Interface mutations in a minibinder designed against YigI

The surface covered by the binder on YigI, a bacterial medium/long-chain acyl-CoA thioesterase, spanned helices, strands and loops, and presented nonpolar side chains among charged residues and exposed backbone. The binder had 64 residues and three helices. Nothing was measured: all structures and effects described here were predicted.

Target sequence: MVAANQAATGLPGFLGADFTEFGPGRLVARMPVRDDMLTLFGNIHGGVMAALVDHVLGCVLYPLMRRGQWAATTEFKLNYLAPVSGGDLVAESTVLAMTKRTAVVRVEVTNEGHLACVAQGTLLVVEPQPKA

Starting binder sequence: MISDEKILEKAKEILSQNPYISNYESMLKILVESIKDVLNGEEDKYGVSNEQLQRFKKIIKDLQ

Predicted complex (target, then binder):
Amino acid sequence: MVAANQAATGLPGFLGADFTEFGPGRLVARMPVRDDMLTLFGNIHGGVMAALVDHVLGCVLYPLMRRGQWAATTEFKLNYLAPVSGGDLVAESTVLAMTKRTAVVRVEVTNEGHLACVAQGTLLVVEPQPKA
Amino acid sequence: MISDEKILEKAKEILSQNPYISNYESMLKILVESIKDVLNGEEDKYGVSNEQLQRFKKIIKDLQ
């Protein structure tokens, strides 16, 4: 497929995450852990984990929004629960609740079947500006 | 009455609003599959609340 996507540039391209589910309020992404994601101690940098979490938080709302709306992450918190040194990360993003203007999203990241990170964040659903 | 072409166009619309596109073709394929799953009543595998499912159904019917 000539139009098959190349990896995106920037941080999304660096992550190299592939979606395996993307539907109504649920997104699952798989990301191989590469050597250039590791600290000097051989574990994934916490910032790379946070980037994956932010990525899947930001993407999950789009099937639930109308044309012209967009999502802005206002905050998230995560807990690192286990070291990660290789294999794949599987990030599961789930919309827990959504009002007209806000959404709360939970993320769980597993590494080779073990829970490595949990997170929760809040997003604003931004309306396009009306022309008065 | 929803054709595969209309499903594809809706999936493209949803993705065009997303600033975090990483693997467009794979994301598009997965999203098309989820729209079809919901239209065929096979949404249980997503494990989402009925509220979010109804939001999605409303969004995918917008092309009618």

Each step mutated the best design so far and was compared with it. Only improvements were carried forward.

In step 1, Q17W and S34F loosened the predicted grip on the target. Binder Gln17 had lain against target Tyr62 and Arg67 and hydrogen-bonded to the Gln69 backbone, while binder Ser34 had bonded to the backbone of target Phe22. Bulky rings may have fitted these sites poorly, but the variant could not be placed reliably.

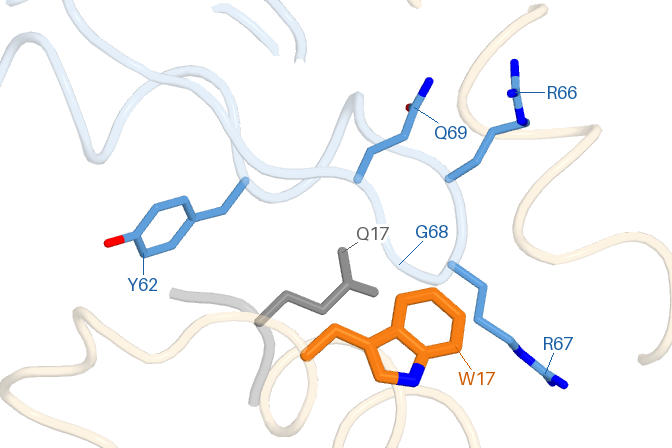
Q17W near target Tyr62, Arg67 and Gln69, with the old side chain gray, the new one orange and target residues blue. These views use one predicted model apiece and draw its polar contacts as dashes; the text counts only contacts that most of the models share.

In step 2, S34G left an equally good binder in the prediction. Glycine, in helix 2, gave up the hydrogen bond and only grazed target Phe22, suggesting that the bond contributed little.

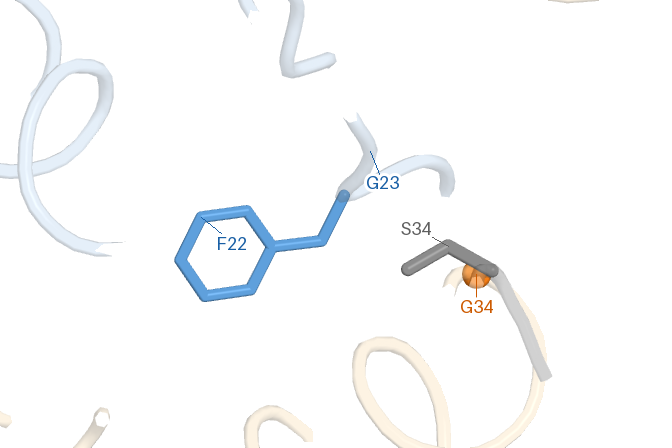
S34G beside target Phe22 and Gly23.

In step 3, S26K and Q52N were predicted to enhance affinity, and both were kept. In binder helix 2, Lys26 formed a salt bridge with target Asp18, where serine had made no steady contact. In helix 3, the shorter Asn52 retained contact with target Leu64 and Val95 and added a hydrogen bond to the Val95 backbone. Either new interaction could have supplied the gain.

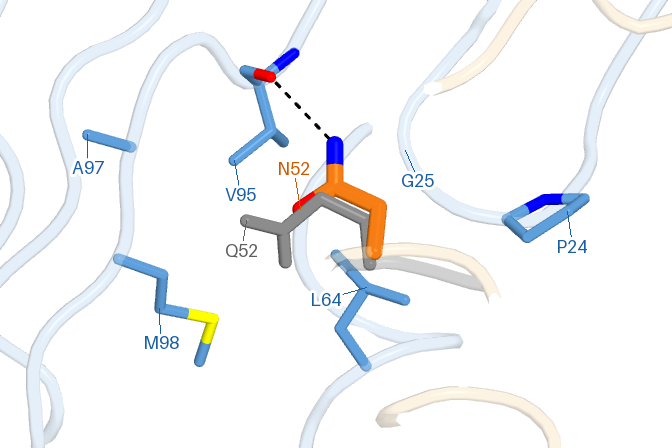
Q52N near target Leu64, Val95 and Met98.

In step 4, F56Y neither tightened nor loosened the modelled grip. Phe56, in binder helix 3, rested against target Pro24, Pro63 and Leu64. Tyrosine preserved this nonpolar packing and also reached target Gly23, without evident benefit.

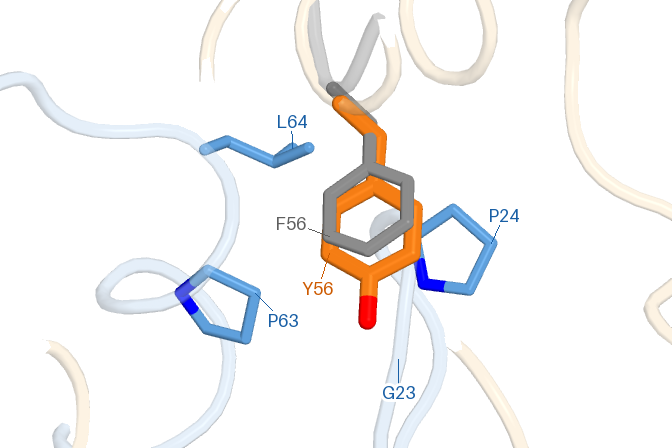
F56Y among target Gly23, Pro24, Pro63 and Leu64.

In step 5, F56W left a binder predicted to be weaker. No reliable arrangement of the complex emerged. Since tyrosine had been tolerated, the larger indole may have exceeded the space between the target prolines.

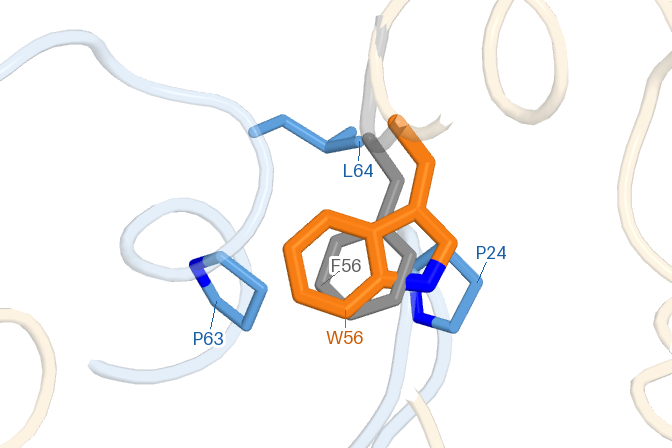
F56W beside target Pro24, Pro63 and Leu64.

In step 6, N23R and R55P were predicted to reduce affinity greatly. Binder Asn23 had hydrogen-bonded to target Asp18, and binder Arg55 had lain along target Met98 and bonded to its backbone. The new contacts were uncertain. Proline could not supply that bond and may have distorted helix 3, although its effect was not isolated.

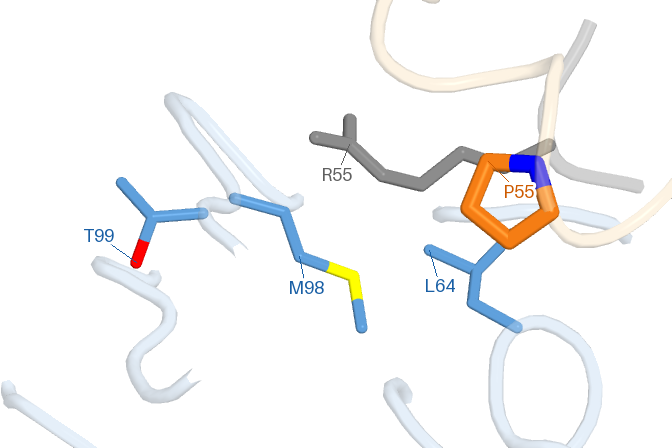
R55P near target Leu64, Met98 and Thr99.

In step 7, Y24Q, E51K and R55A sharply loosened the computed grip, leaving no dependable placement. Binder Tyr24 had only brushed target Asn5, and binder Glu51 had no steady partner. Losing the arginine's hold on target Met98 was thus a plausible cause, shared with step 6 but never tested alone.

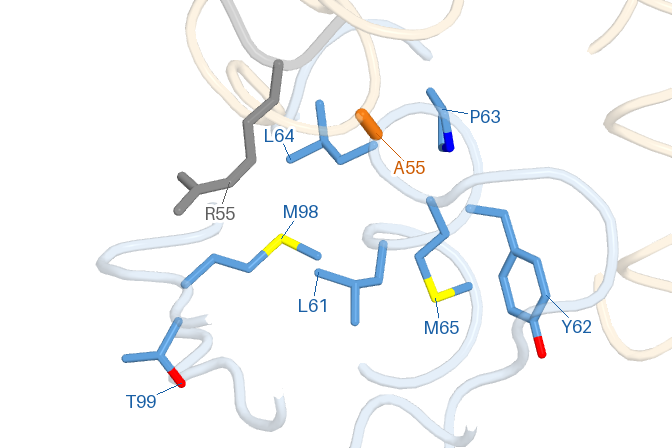
R55A, laid onto the earlier design's pose, near target Leu64 and Met98.

In step 8, N18V gave a binder predicted to be stronger and was retained. In the loop after binder helix 1, valine kept asparagine's contacts with target Cys59 and Tyr62 and added Phe22. A compact nonpolar side chain probably suited this hydrophobic patch better than an amide.

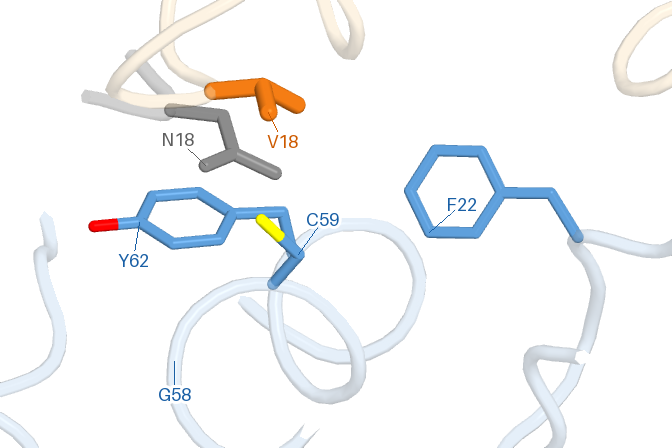
N18V among target Phe22, Cys59 and Tyr62.

In step 9, V18F was predicted to reduce affinity. Phenylalanine touched the same target residues as valine, but its neighbours changed. Binder Pro19 lost target Tyr62, while binder Gln17 lost target Arg67 and moved its hydrogen bond from the backbone of Gly68 to that of Gln69. The rigid ring may have crowded the loop.

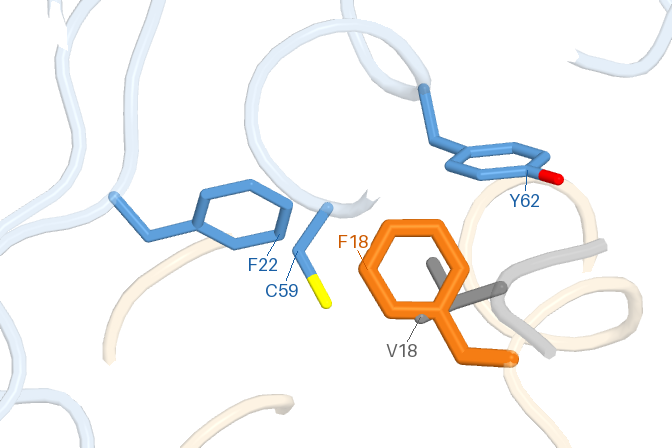
V18F against target Phe22, Cys59 and Tyr62.

In step 10, I59N tightened the predicted grip and was carried forward. Ile59, in binder helix 3, had rested on target Leu64, Met65 and Arg66. Asparagine instead hydrogen-bonded to the backbone of target Pro63 and Met65, and binder Phe56 gained target Gly23. Backbone exposed at the end of this target helix apparently favored a polar partner.

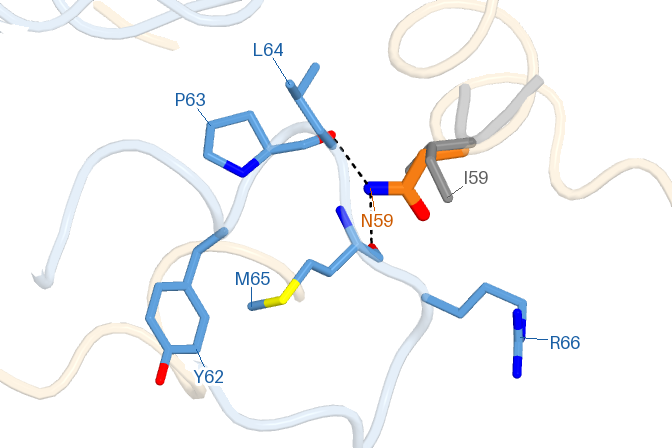
I59N near target Pro63, Leu64, Met65 and Arg66.

In step 11, S49P made the binder stronger in the model and was kept. Serine, in the loop before binder helix 3, had no steady contact, and proline only skimmed target Val95 and Leu96. Binder Val48 gained target Arg26, however, and binder Met27 gained target Phe22. Proline may have acted indirectly by stiffening the loop.

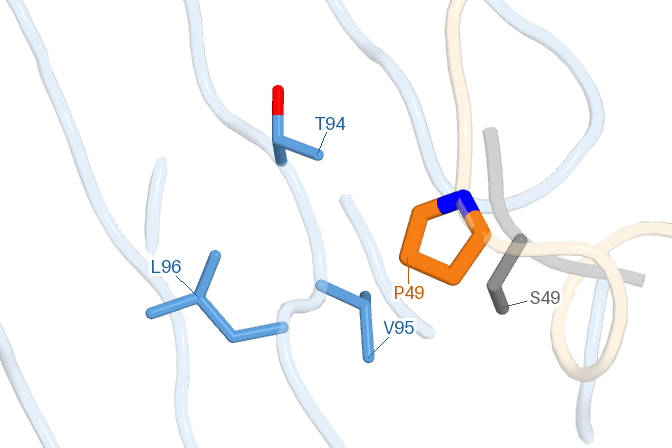
S49P beside target Thr94, Val95 and Leu96.

In step 12, N52E and N59I were predicted to lower affinity substantially. Binder Glu52 lost target Leu64 and hydrogen-bonded to the backbone of Met98 instead of Val95. Binder Ile59 exchanged its bonds to the backbone for packing against target Leu64 and Met65. Reversing step 10 probably accounted for some of the loss; the share due to glutamate was unresolved.

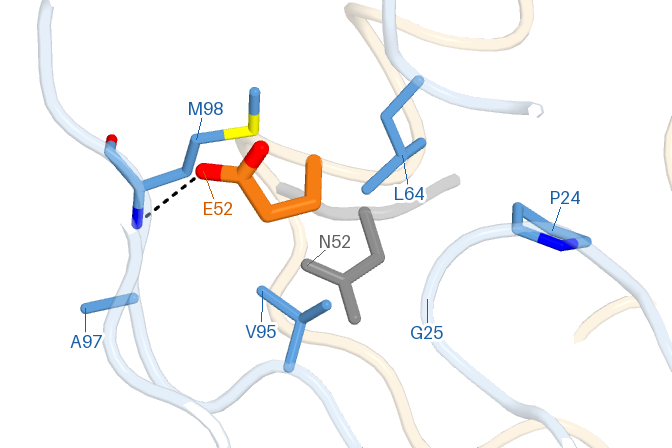
N52E near target Leu64, Val95 and Met98.

In step 13, P19A, F56L and K58N loosened the modelled grip. Binder Ala19 lacked proline's contacts with target Cys59 and Tyr62, and binder Leu56 kept target Pro24 and Pro63 but lost Gly23 and Leu64. Binder position 58 had no steady contact in either form. Reduced packing at one or both of the first two sites was a likely explanation.

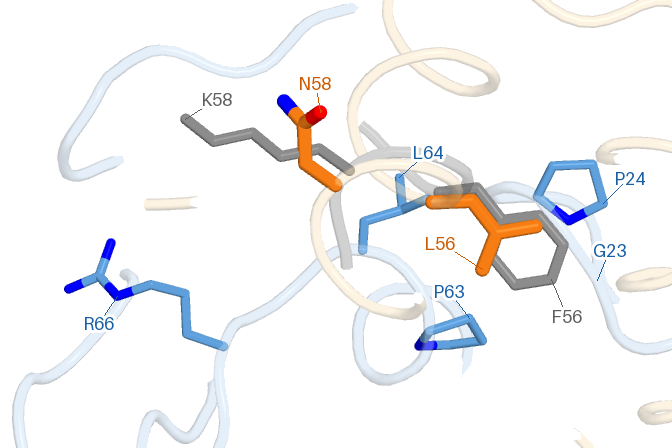
F56L and K58N with target Pro24, Pro63, Leu64 and Arg66.

In step 14, M1S, S22K and E33Q yielded a binder expected to be stronger, and all three were retained. Binder Ser22 had hydrogen-bonded to the backbone of target Ala17; lysine bonded to that of Gly16 and lay against Asp18, whose charge it complemented. The backbones of binder Leu15 and Val18 also gained hydrogen bonds to target Asn5, although the valine lost target Cys59. Binder positions 1 and 33 had no steady contacts before or after, but no variant separated the three effects.

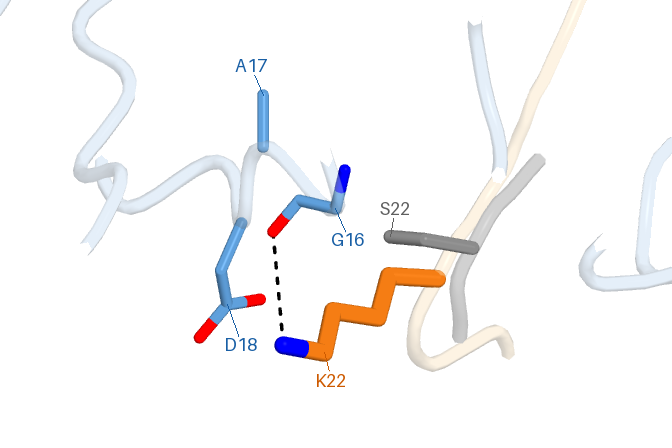
S22K beside target Gly16, Ala17 and Asp18.

In step 15, V18M was predicted to preserve affinity. Methionine maintained the contacts with target Asn5, Phe22 and Tyr62 and added Phe19 and Cys59. Its flexibility may have let it fit where phenylalanine had fared poorly, but the extra reach brought no advantage, and valine stayed.

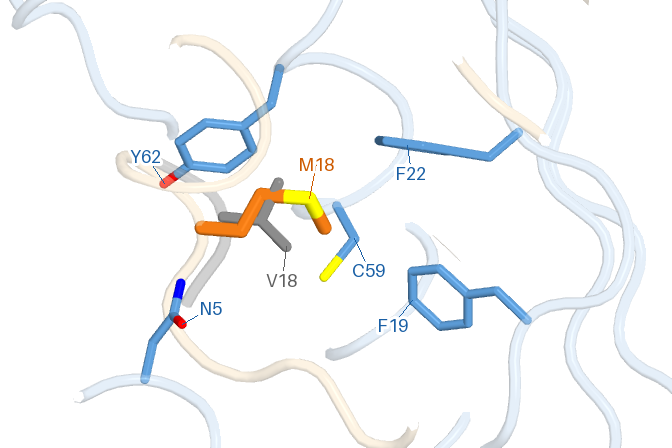
V18M among target Asn5, Phe19, Phe22, Cys59 and Tyr62.

In step 16, N23E loosened the computed grip. Both side chains at this binder loop position made only marginal contact with target Asp18, so the contacts did not explain the loss. Repulsion between the acids was possible in this arrangement.

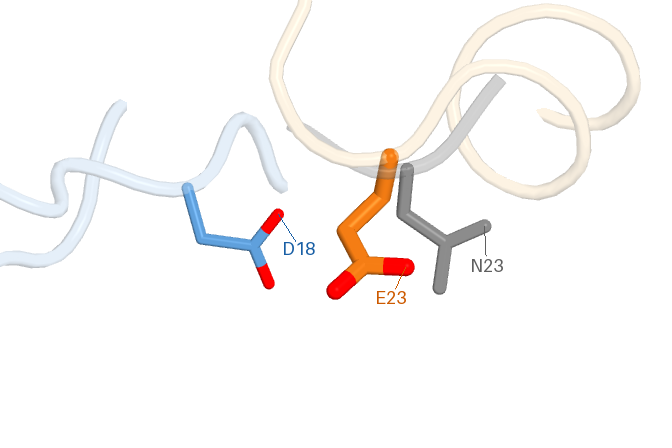
N23E near target Asp18.

In step 17, I21P left a weaker binder in the prediction. Binder Ile21 had rested against target Asn5, with a hydrogen bond between their backbones. Proline, which lacks an amide hydrogen, lost both interactions and merely brushed target Ala7. Binder Leu15 and Val18 also lost their bonds to target Asn5, suggesting a wider disturbance of the loop.

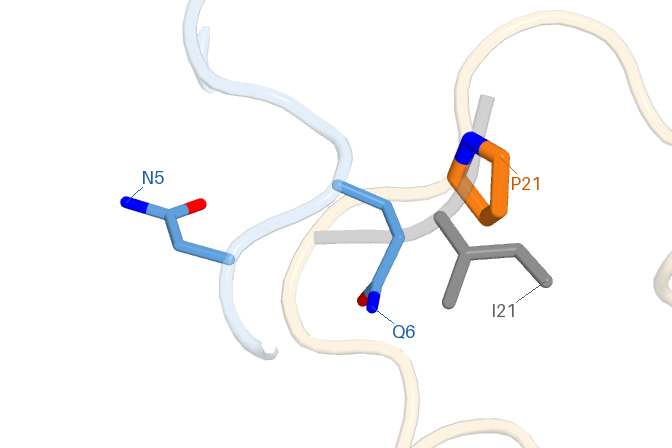
I21P beside target Asn5 and Gln6.

In step 18, N23E, I30L and P49K were predicted to leave affinity about unchanged and were not kept. The binder shifted, and its Glu23 now touched target Phe19 and hydrogen-bonded to His55. Binder Leu30 added target Phe19 to isoleucine's contacts with Thr20, Glu21 and Phe22, and binder Lys49 bonded to the backbone of target Leu96. Binder Ile14, however, lost target Tyr62 and Pro63. Gains and losses may have cancelled, with the glutamate finding more suitable surroundings than in step 16.

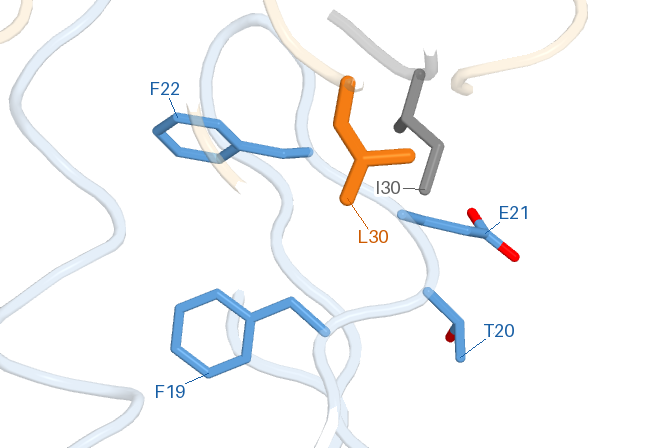
I30L along target Phe19, Thr20, Glu21 and Phe22.

The best design overall arose in step 14 and was predicted to bind far better than the start, with a confidently modelled interface. It carried M1S, N18V, S22K, S26K, E33Q, S49P, Q52N and I59N.

Final binder sequence: SISDEKILEKAKEILSQVPYIKNYEKMLKILVQSIKDVLNGEEDKYGVPNENLQRFKKNIKDLQ

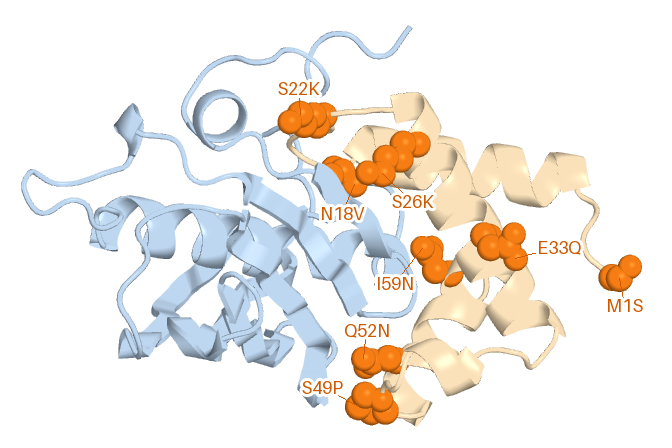
The final complex, with the target pale blue, the binder pale orange and side chains differing from the start shown as orange spheres.

Overall, the predictions favored close nonpolar packing bordered by hydrogen bonds to the target backbone. Binder Ile14, Leu15, Val18, Pro19, Met27, Ile30 and Leu31 covered the region around target Phe22 and Tyr62, with valine or methionine preferred at binder position 18. Binder position 56 suited phenylalanine or tyrosine against target Pro24, Pro63 and Leu64. At the binder's margins, the predictions favored asparagine at 59 for bonding to the target backbone, proline at 49, and isoleucine over proline at 21, beside target Asn5. Support for binder Asn52 and Arg55 along the target's Val95 to Met98 strand, and for binder Lys22 and Lys26 near target Asp18, came only from combined mutations. Binder residues to avoid were phenylalanine at 18, tryptophan at 56, proline at 21 and, as a lone change, glutamate at 23; paired aromatics at 17 and 34 and both combinations removing Arg55 were also disfavored.